The starting design was an antibody Fv modelled against a transcriptional regulator from Acidithiobacillus, or possibly one domain of it.

Target sequence: MNLISYLDEFGNSALAQALGVTPSLISQWKTGRRNISPESAIRIERATAGAVTRAELRPDIFGPLGGIRDQGAV

Starting design: VH: QVQLVESGGGLVKPGGSLRLSCAASGFTSSILYMNWVRQAPGKGLEWVGRIGTKASGYTTDHAAPVKGRFAISRDDSENTLYLQMNSLKTEDTAVYYCTTDTTLIINGQELSENVWGQGTMVTVSS VL: DIQMTQSPSSLSASVGDRVTITCRAGQSVYSELNWYQQKPGKAPKLLIYAVDNLESGVPSRFSGSGSGTDFTLTISSLQREDFATYYCQQDVYGYSFGGGTKVEIK

A model of the two together, with the target as the first chain:
Amino acid sequence: MNLISYLDEFGNSALAQALGVTPSLISQWKTGRRNISPESAIRIERATAGAVTRAELRPDIFGPLGGIRDQGAV
Amino acid sequence: QVQLVESGGGLVKPGGSLRLSCAASGFTSSILYMNWVRQAPGKGLEWVGRIGTKASGYTTDHAAPVKGRFAISRDDSENTLYLQMNSLKTEDTAVYYCTTDTTLIINGQELSENVWGQGTMVTVSS
Amino acid sequence: DIQMTQSPSSLSASVGDRVTITCRAGQSVYSELNWYQQKPGKAPKLLIYAVDNLESGVPSRFSGSGSGTDFTLTISSLQREDFATYYCQQDVYGYSFGGGTKVEIK
């Protein structure tokens, strides 16, 4: 599910408590006033037991292929 | 007490198939992403694949060497994880472990710690 | 799959030595880097999760540092029970391990 749908069902305060962040930050994420960092996306996925995935939150980084990992042999 | 127990390992010829099971006890695995990790004799750890939760849509991801040949599934009512291995090769010879993801915290409380089984040996040989 | 390069592949050390093991990821794994210890015939044991968080029951002589692509595990004063193989592992792009570092008694 997307983050907005999750928060509408389970509330901002529950997620804020689980992540150890303020409800204000959750609200800023919900409205798009603050970008969700890759680290926060992973933490949200874990805190929601996979209901909101990192690929849902940051498709540009974690998209359907889980991101492009092979950038030439390094 | 919290544990994971793998079973179903054994000797199989190249091109064969085998199904591994991983039974969880002492905790509920259904809220956790679960992994298969293997270790060839005398070699390092190699991730095989991961399966997500019902909430994630049971998404799966596999390491490149096994993609298309191995399939991960789970039965939450049996608290059990599975690995279906097809088209087996000699390089698939390894001890296969199941393990949880790293420490999971929900609502400021640790729900589970990282858990590993003791492994089951799969030997692929003529 | 993301390449994880661990250095050194082995080392010899004495009880009381400071040991440093490095892990380099082929691309940024942010702060999602874990460390495991494995003794012969045993399953791996999580030591450190998310770079620098000690798992419950892990002695404080273990510490982790780094971010992005470069990470370090440090054992400040090596004990006899610390002779083992150590693996780094990332969980951003799949779930992959470094090649391991075997720590042997000198």

Residues are numbered sequentially along each chain. Nothing was measured in the laboratory: all structures and outcomes were computational predictions.

The Fv sat over the target helix bearing Ile42 to Ala47 and the loop after it. Heavy-chain Tyr33 hydrogen-bonded to target Glu45, CDR-H2 lay along target Ala49 to Ala51, and CDR-H3 rested on target Arg46 and Ala47. Light-chain Glu32 formed a salt bridge with target Arg46, light-chain Tyr30 covered target Pro38 and Glu39, and CDR-L3 met target Arg54 and Phe62.

## Step 1

Following heavy-chain Y33W, S56N and I106T, the complex was predicted to be less stable than the starting one. These positions had contacted target Glu45, Gly50 and Ala47, but the variant could not be placed reliably. Losing the tyrosine hydroxyl may have mattered, although no replacement was isolated.

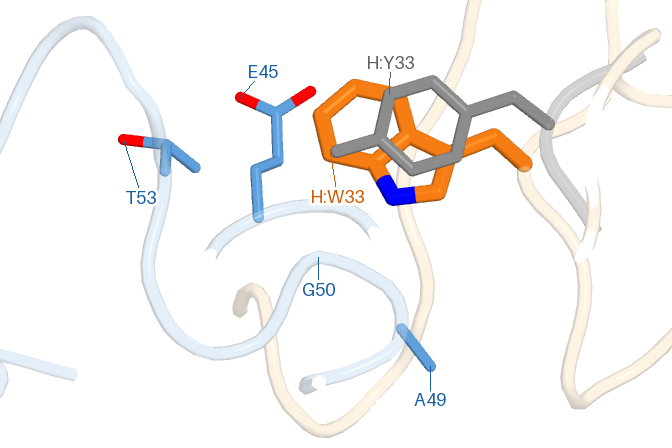
Heavy-chain Y33W near target Glu45, Ala49, Gly50 and Thr53, with the old side chain gray, the new one orange and target residues blue. Each close-up shows one of several predicted models, with close polar atoms joined by dashes; the discussion ignores those that don't recur across predictions.

## Step 2

Once heavy-chain N107R was made, the binder was expected to grip about as tightly as the starting design. Asparagine had grazed target Gln17, and arginine only brushed Gln17 and Ala18, finding no charged partner. The pose shifted, and the replacement was dropped.

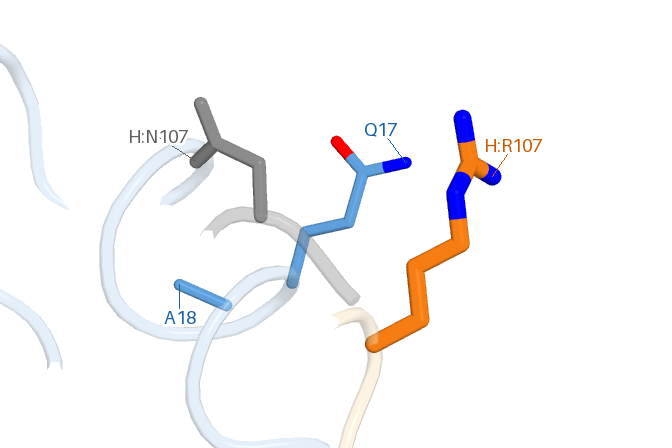
Heavy-chain N107R near target Gln17 and Ala18, with the old binder laid onto the new pose.

## Step 3

The predicted effect of light-chain D91Q on affinity was beneficial. Both residues hydrogen-bonded to target Arg54 through their backbone, so the local contact did not explain the gain. It may have come from a shift in pose: heavy-chain Leu104 left target Arg46, heavy-chain Ile105 settled against target Arg43 and Arg46, and heavy-chain Gly108 gained a backbone hydrogen bond with target Ala18. The variant became the best design so far.

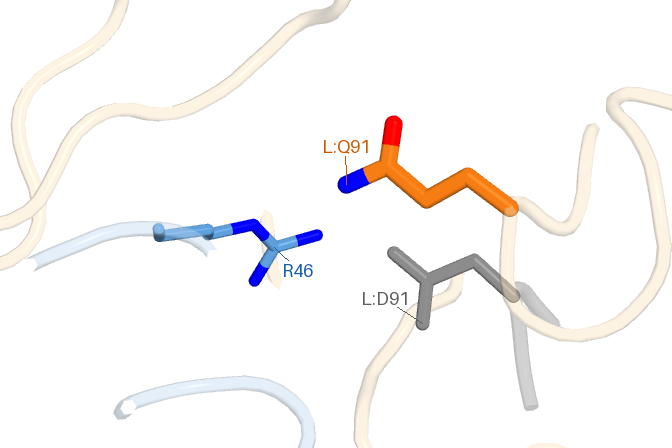
Light-chain D91Q beside target Arg46.

## Step 4

There was reason to expect that heavy-chain N107Q made binding neither stronger nor weaker than in the best design so far. Glancing contact with target Gln17 and Ala18 gave way to a backbone hydrogen bond with Ala18, which requires no particular side chain. Asparagine was retained.

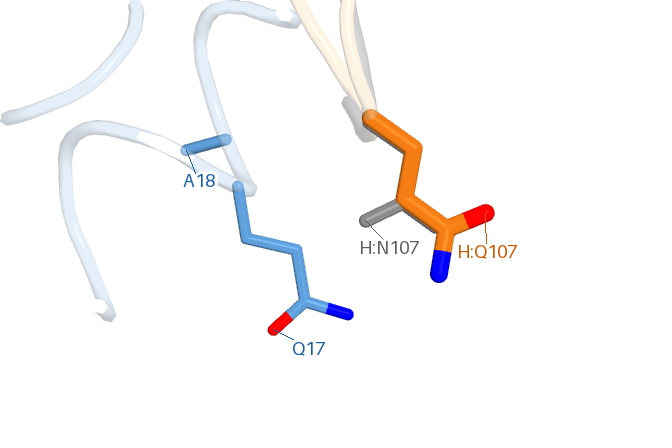
Heavy-chain N107Q near target Gln17 and Ala18.

## Step 5

Heavy-chain S56N, I105V and E110D together moved predicted affinity up. Asn56 kept serine's contact with target Gly50 and added a hydrogen bond to its backbone. Val105, though smaller than isoleucine, reached target Leu19 and Ala47 as well as Arg43 and Arg46. Asp110 formed a salt bridge with target Arg43, whereas glutamate had only skimmed Arg46. Heavy-chain Arg50 also no longer lay near the like-charged target Arg54. Any of these changes could have helped, and all three replacements were carried forward.

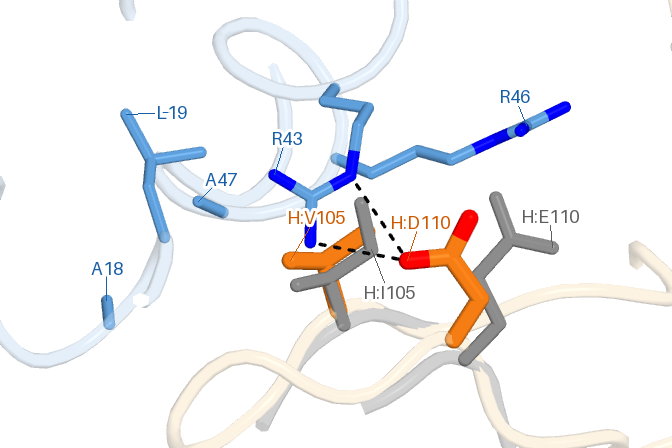
Heavy-chain I105V and E110D near target Leu19, Arg43, Arg46 and Ala47.

## Step 6

With heavy-chain T103I introduced, predicted affinity rose. Both residues lay against target Arg46, but nonpolar isoleucine plausibly suited the arginine's hydrocarbon stem better. Elsewhere, heavy-chain Gly108 gained a backbone hydrogen bond with target Gln17, and light-chain Tyr30 lost contact with target Phe62. The replacement was kept.

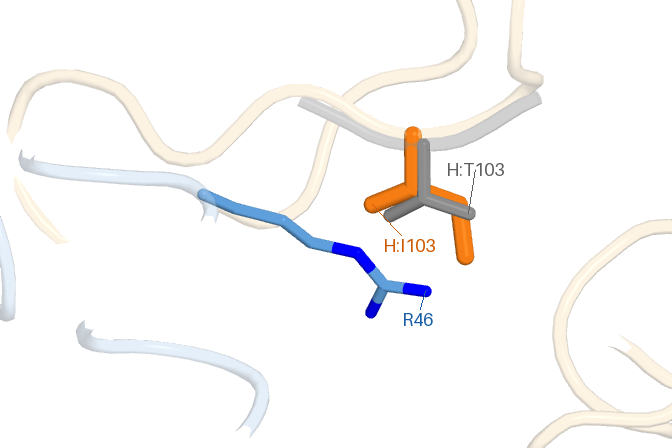
Heavy-chain T103I beside target Arg46.

## Step 7

Following heavy-chain L32Y, the modelled complex was about as stable as before. Neither side chain engaged the target consistently, which probably left the added ring with little to contribute. Leucine stayed.

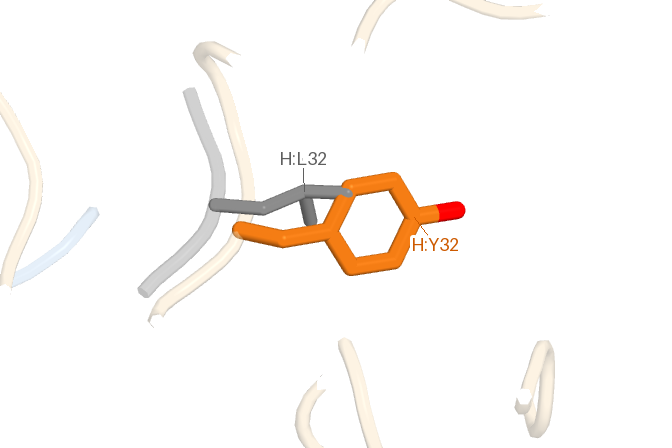
Heavy-chain L32Y, with no target residue close enough to draw.

## Step 8

Once light-chain Y95M was made, the predicted grip roughly matched that of the best design so far. Neither residue made lasting contact with the target. Heavy-chain Asn107 lost a backbone hydrogen bond with target Ala18 at no evident cost, and the variant was set aside.

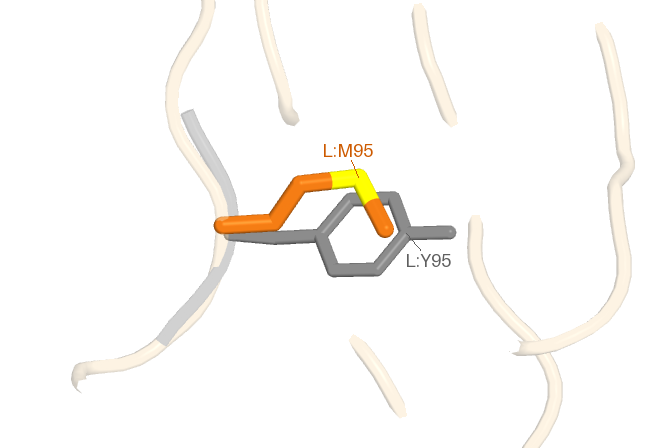
Light-chain Y95M, with no target residue close enough to draw.

## Step 9

The computed effect of light-chain V92A with Y95M on affinity was favorable. Ala92 kept the backbone hydrogen bond to target Arg54 but gave up valine's contacts with target Ile42 and Phe62, while Met95 remained unengaged. Light-chain Tyr30 regained target Phe62, and heavy-chain Ala55 reached target Ala49. Because Y95M alone had been neutral, the gain probably depended on alanine, perhaps through the room it left for Tyr30. Both replacements were carried forward.

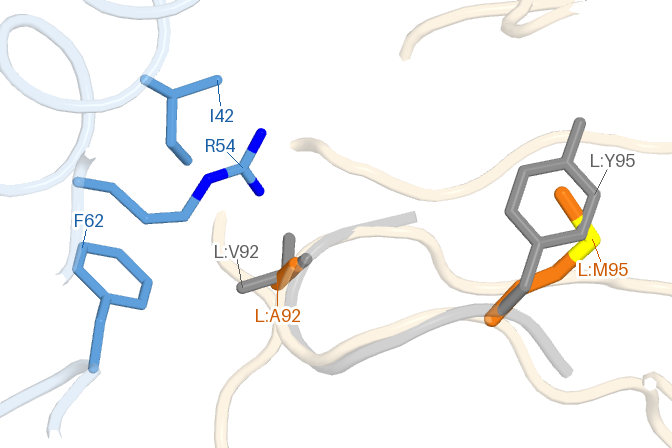
Light-chain V92A and Y95M, with target Ile42, Arg54 and Phe62.

## Step 10

Heavy-chain I103V with light-chain E32D was expected to weaken binding. Val103 still lay against target Arg46. Asp32 kept the salt bridge to that arginine and added one to target Arg54, but lost glutamate's contact with target Ile42. The extra charge pair apparently did not compensate for shortening the side chains, although neither replacement could be singled out.

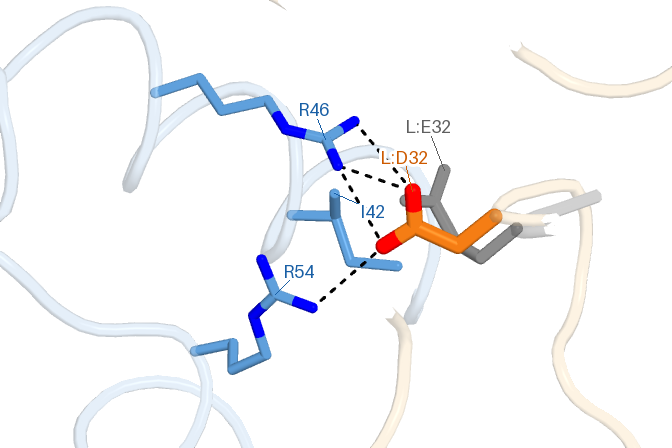
Light-chain E32D near target Ile42, Arg46 and Arg54.

## Step 11

Heavy-chain Y33H and N107L with light-chain Q91Y sent predicted affinity sharply down. The original residues had hydrogen-bonded to target Glu45, Ala18 and Arg54, respectively. Histidine may have been too short to reach Glu45, but without a dependable model of the complex the cause remained open.

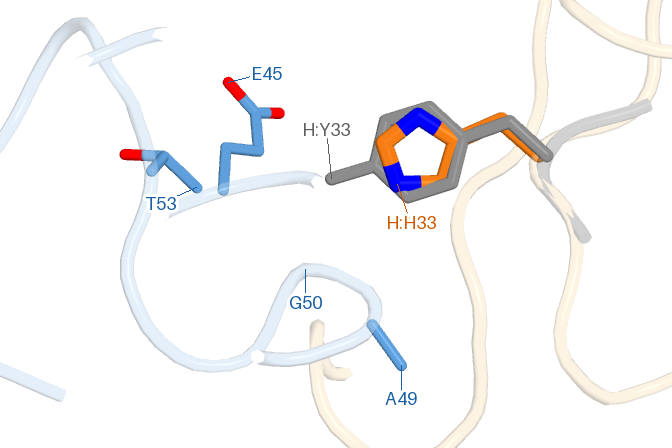
Heavy-chain Y33H laid onto the earlier design's pose, near target Glu45, Ala49, Gly50 and Thr53.

## Step 12

With light-chain Q91Y and A92W introduced, predicted affinity fell steeply. Both positions had held target Arg54 through their backbone, and the variant's placement was uncertain. Two bulky rings may have crowded a loop that needed to approach closely.

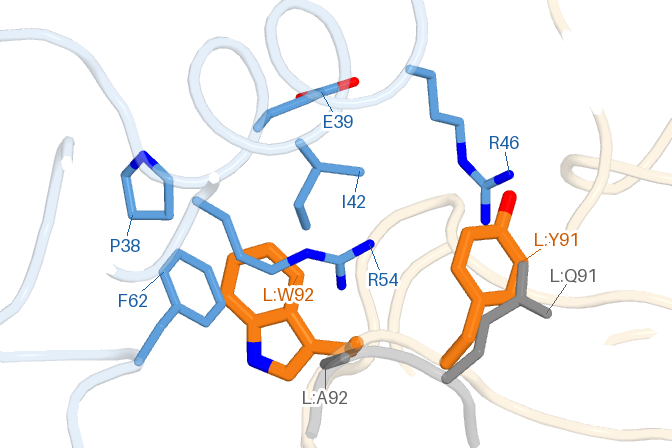
Light-chain Q91Y and A92W near target Pro38, Ile42, Arg46, Arg54 and Phe62.

## Step 13

Following heavy-chain N56K, the complex was predicted to be far less stable. Lysine touched target Gly50 and Thr53 and formed a salt bridge with target Glu56, but lost asparagine's hydrogen bond to the Gly50 backbone. Heavy-chain Tyr33 also ceased to pack against target Glu45 and Gly50. A close fit to this loop seemed to outweigh a new charge pair.

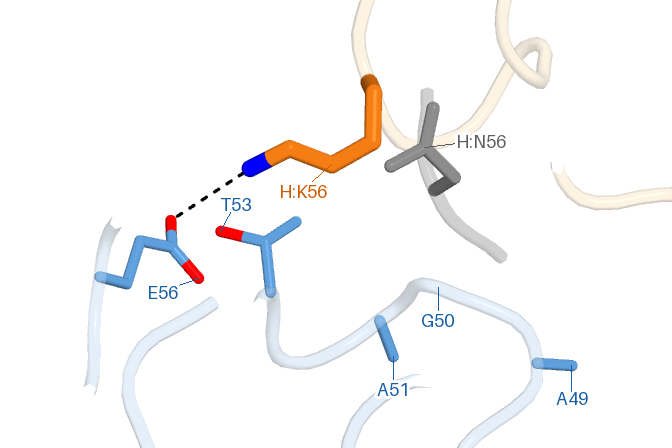
Heavy-chain N56K near target Gly50, Thr53 and Glu56.

## Step 14

Once heavy-chain Y33L was made, the binder was expected to grip more loosely than the best design so far. Tyrosine had hydrogen-bonded to target Glu45 and rested on Glu45 and Gly50, whereas leucine scarcely reached Glu45. The missing ring and hydroxyl probably accounted for the decline.

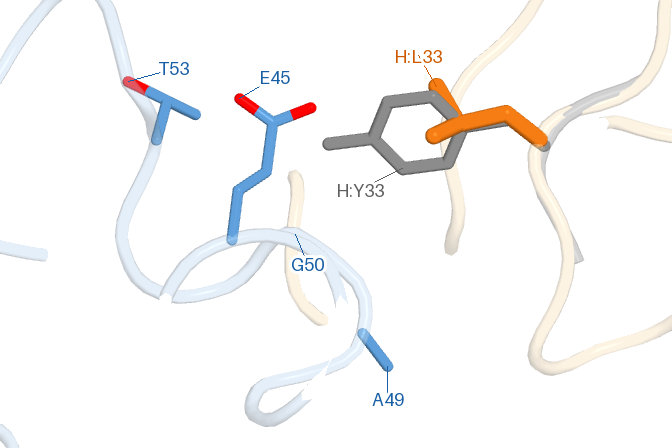
Heavy-chain Y33L near target Glu45, Ala49, Gly50 and Thr53.

## Step 15

The predicted effect of heavy-chain T53W, V105L and D110M on affinity was strongly detrimental. Trp53 leaned on target Gly50 instead of hydrogen-bonding to the Ala49 backbone, and Met110 traded the salt bridge with target Arg43 for contact with Arg46. Leu105 kept valine's contacts and added a backbone hydrogen bond with target Arg46. The pose shifted, and heavy-chain Tyr33 lost its hold on target Glu45 and Gly50. The lost polar pairings were a plausible cause, though no single replacement could be blamed.

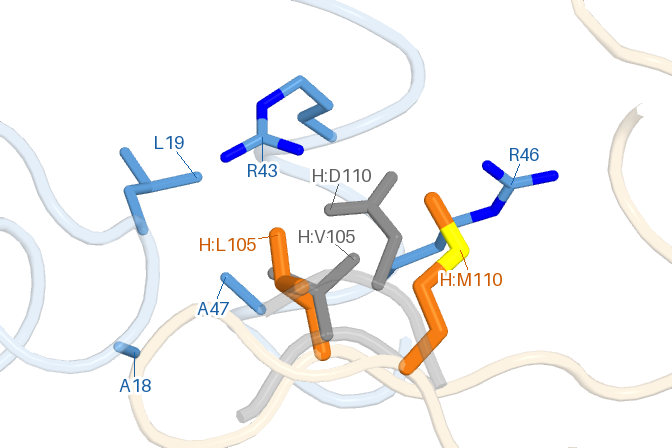
Heavy-chain V105L and D110M near target Leu19, Arg43, Arg46 and Ala47.

## Step 16

There was reason to expect that heavy-chain A55G with light-chain Q27F and Y30D made binding much weaker. Ala55 had touched target Ala49 and Ala51, Gln27 had grazed target Gly67, and Tyr30 had covered target Pro38, Ile61 and Phe62. No trustworthy pose emerged, so lost nonpolar contact was only a possible explanation.

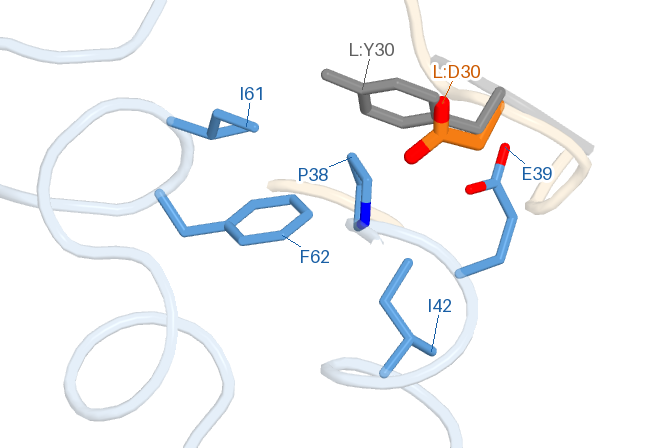
Light-chain Y30D laid onto the earlier design's pose, near target Pro38, Ile61 and Phe62.

## Step 17

Heavy-chain I31V left predicted affinity essentially flat. Both residues only skimmed target Ala49, so the lost carbon presumably mattered little. Isoleucine was retained.

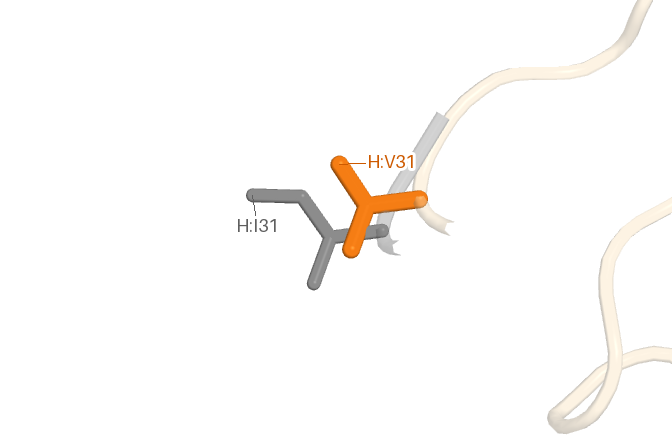
Heavy-chain I31V, with no target residue close enough to draw.

## Step 18

With light-chain Y30D introduced alone, predicted affinity fell sharply. The variant could not be positioned with confidence, but a short, charged aspartate was probably a poor substitute for a ring against nonpolar target Pro38, Ile61 and Phe62. This replacement could therefore have sufficed for the loss in step 16.

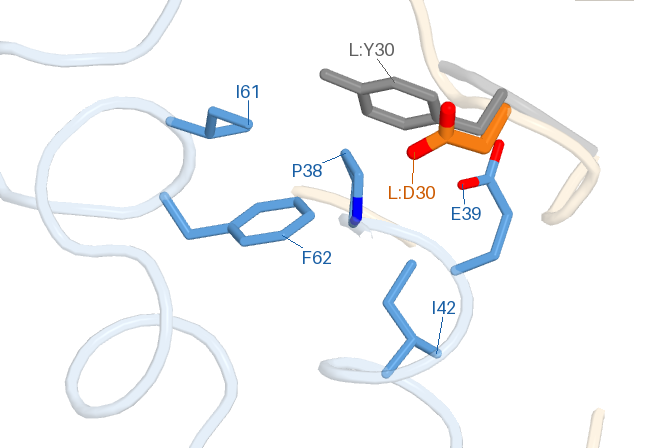
Light-chain Y30D alone, laid onto the earlier design's pose, near target Pro38, Ile61 and Phe62.

## Final design and target preferences

The best design overall came from step 9 and carried heavy-chain S56N, T103I, I105V and E110D with light-chain D91Q, V92A and Y95M. It was predicted to bind far better than the starting design, and its interface was modelled with confidence.

Final design: VH: QVQLVESGGGLVKPGGSLRLSCAASGFTSSILYMNWVRQAPGKGLEWVGRIGTKANGYTTDHAAPVKGRFAISRDDSENTLYLQMNSLKTEDTAVYYCTTDTILVINGQDLSENVWGQGTMVTVSS VL: DIQMTQSPSSLSASVGDRVTITCRAGQSVYSELNWYQQKPGKAPKLLIYAVDNLESGVPSRFSGSGSGTDFTLTISSLQREDFATYYCQQQAYGMSFGGGTKVEIK

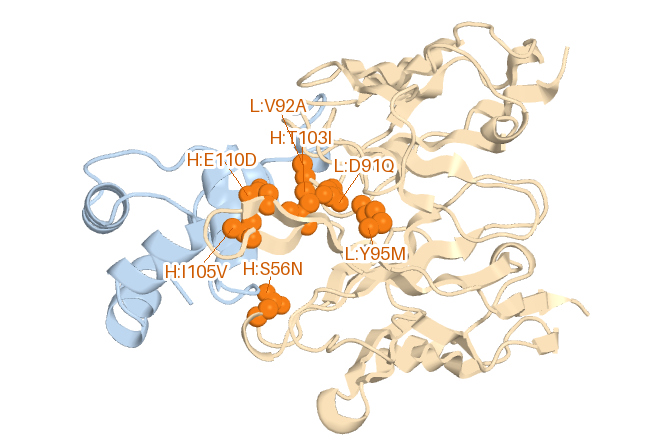
The final complex, with the target pale blue, the binder pale orange and side chains that differ from the start as orange spheres.

The predictions favored tyrosine at two sites: heavy-chain 33, hydrogen-bonded to target Glu45, and light-chain 30, over target Pro38, Ile61 and Phe62. Around target Arg43 and Arg46 they favored branched nonpolar residues, heavy-chain Ile103 and Val105, alongside acidic partners, heavy-chain Asp110 and light-chain Glu32. Of these four positions, only 103 was tested alone.

Elsewhere, the models favored close approaches involving the backbone. Compact heavy-chain Thr53, Ala55 and Asn56 fitted the target loop from Ala49 to Ala51, and heavy-chain Asn107 and Gly108 paired with the backbone at target Gln17 and Ala18. The light-chain backbone at 91 and 92 held target Arg54, with neutral glutamine and small alanine preferred there.

The predictions disfavored leucine at heavy-chain 33, aspartate at light-chain 30 and lysine at heavy-chain 56. On the weaker evidence of combined replacements, they also disfavored bulky rings at heavy-chain 53 or light-chain 91 and 92. Variants that gained a salt bridge while giving up existing packing or hydrogen bonds were predicted to bind less well.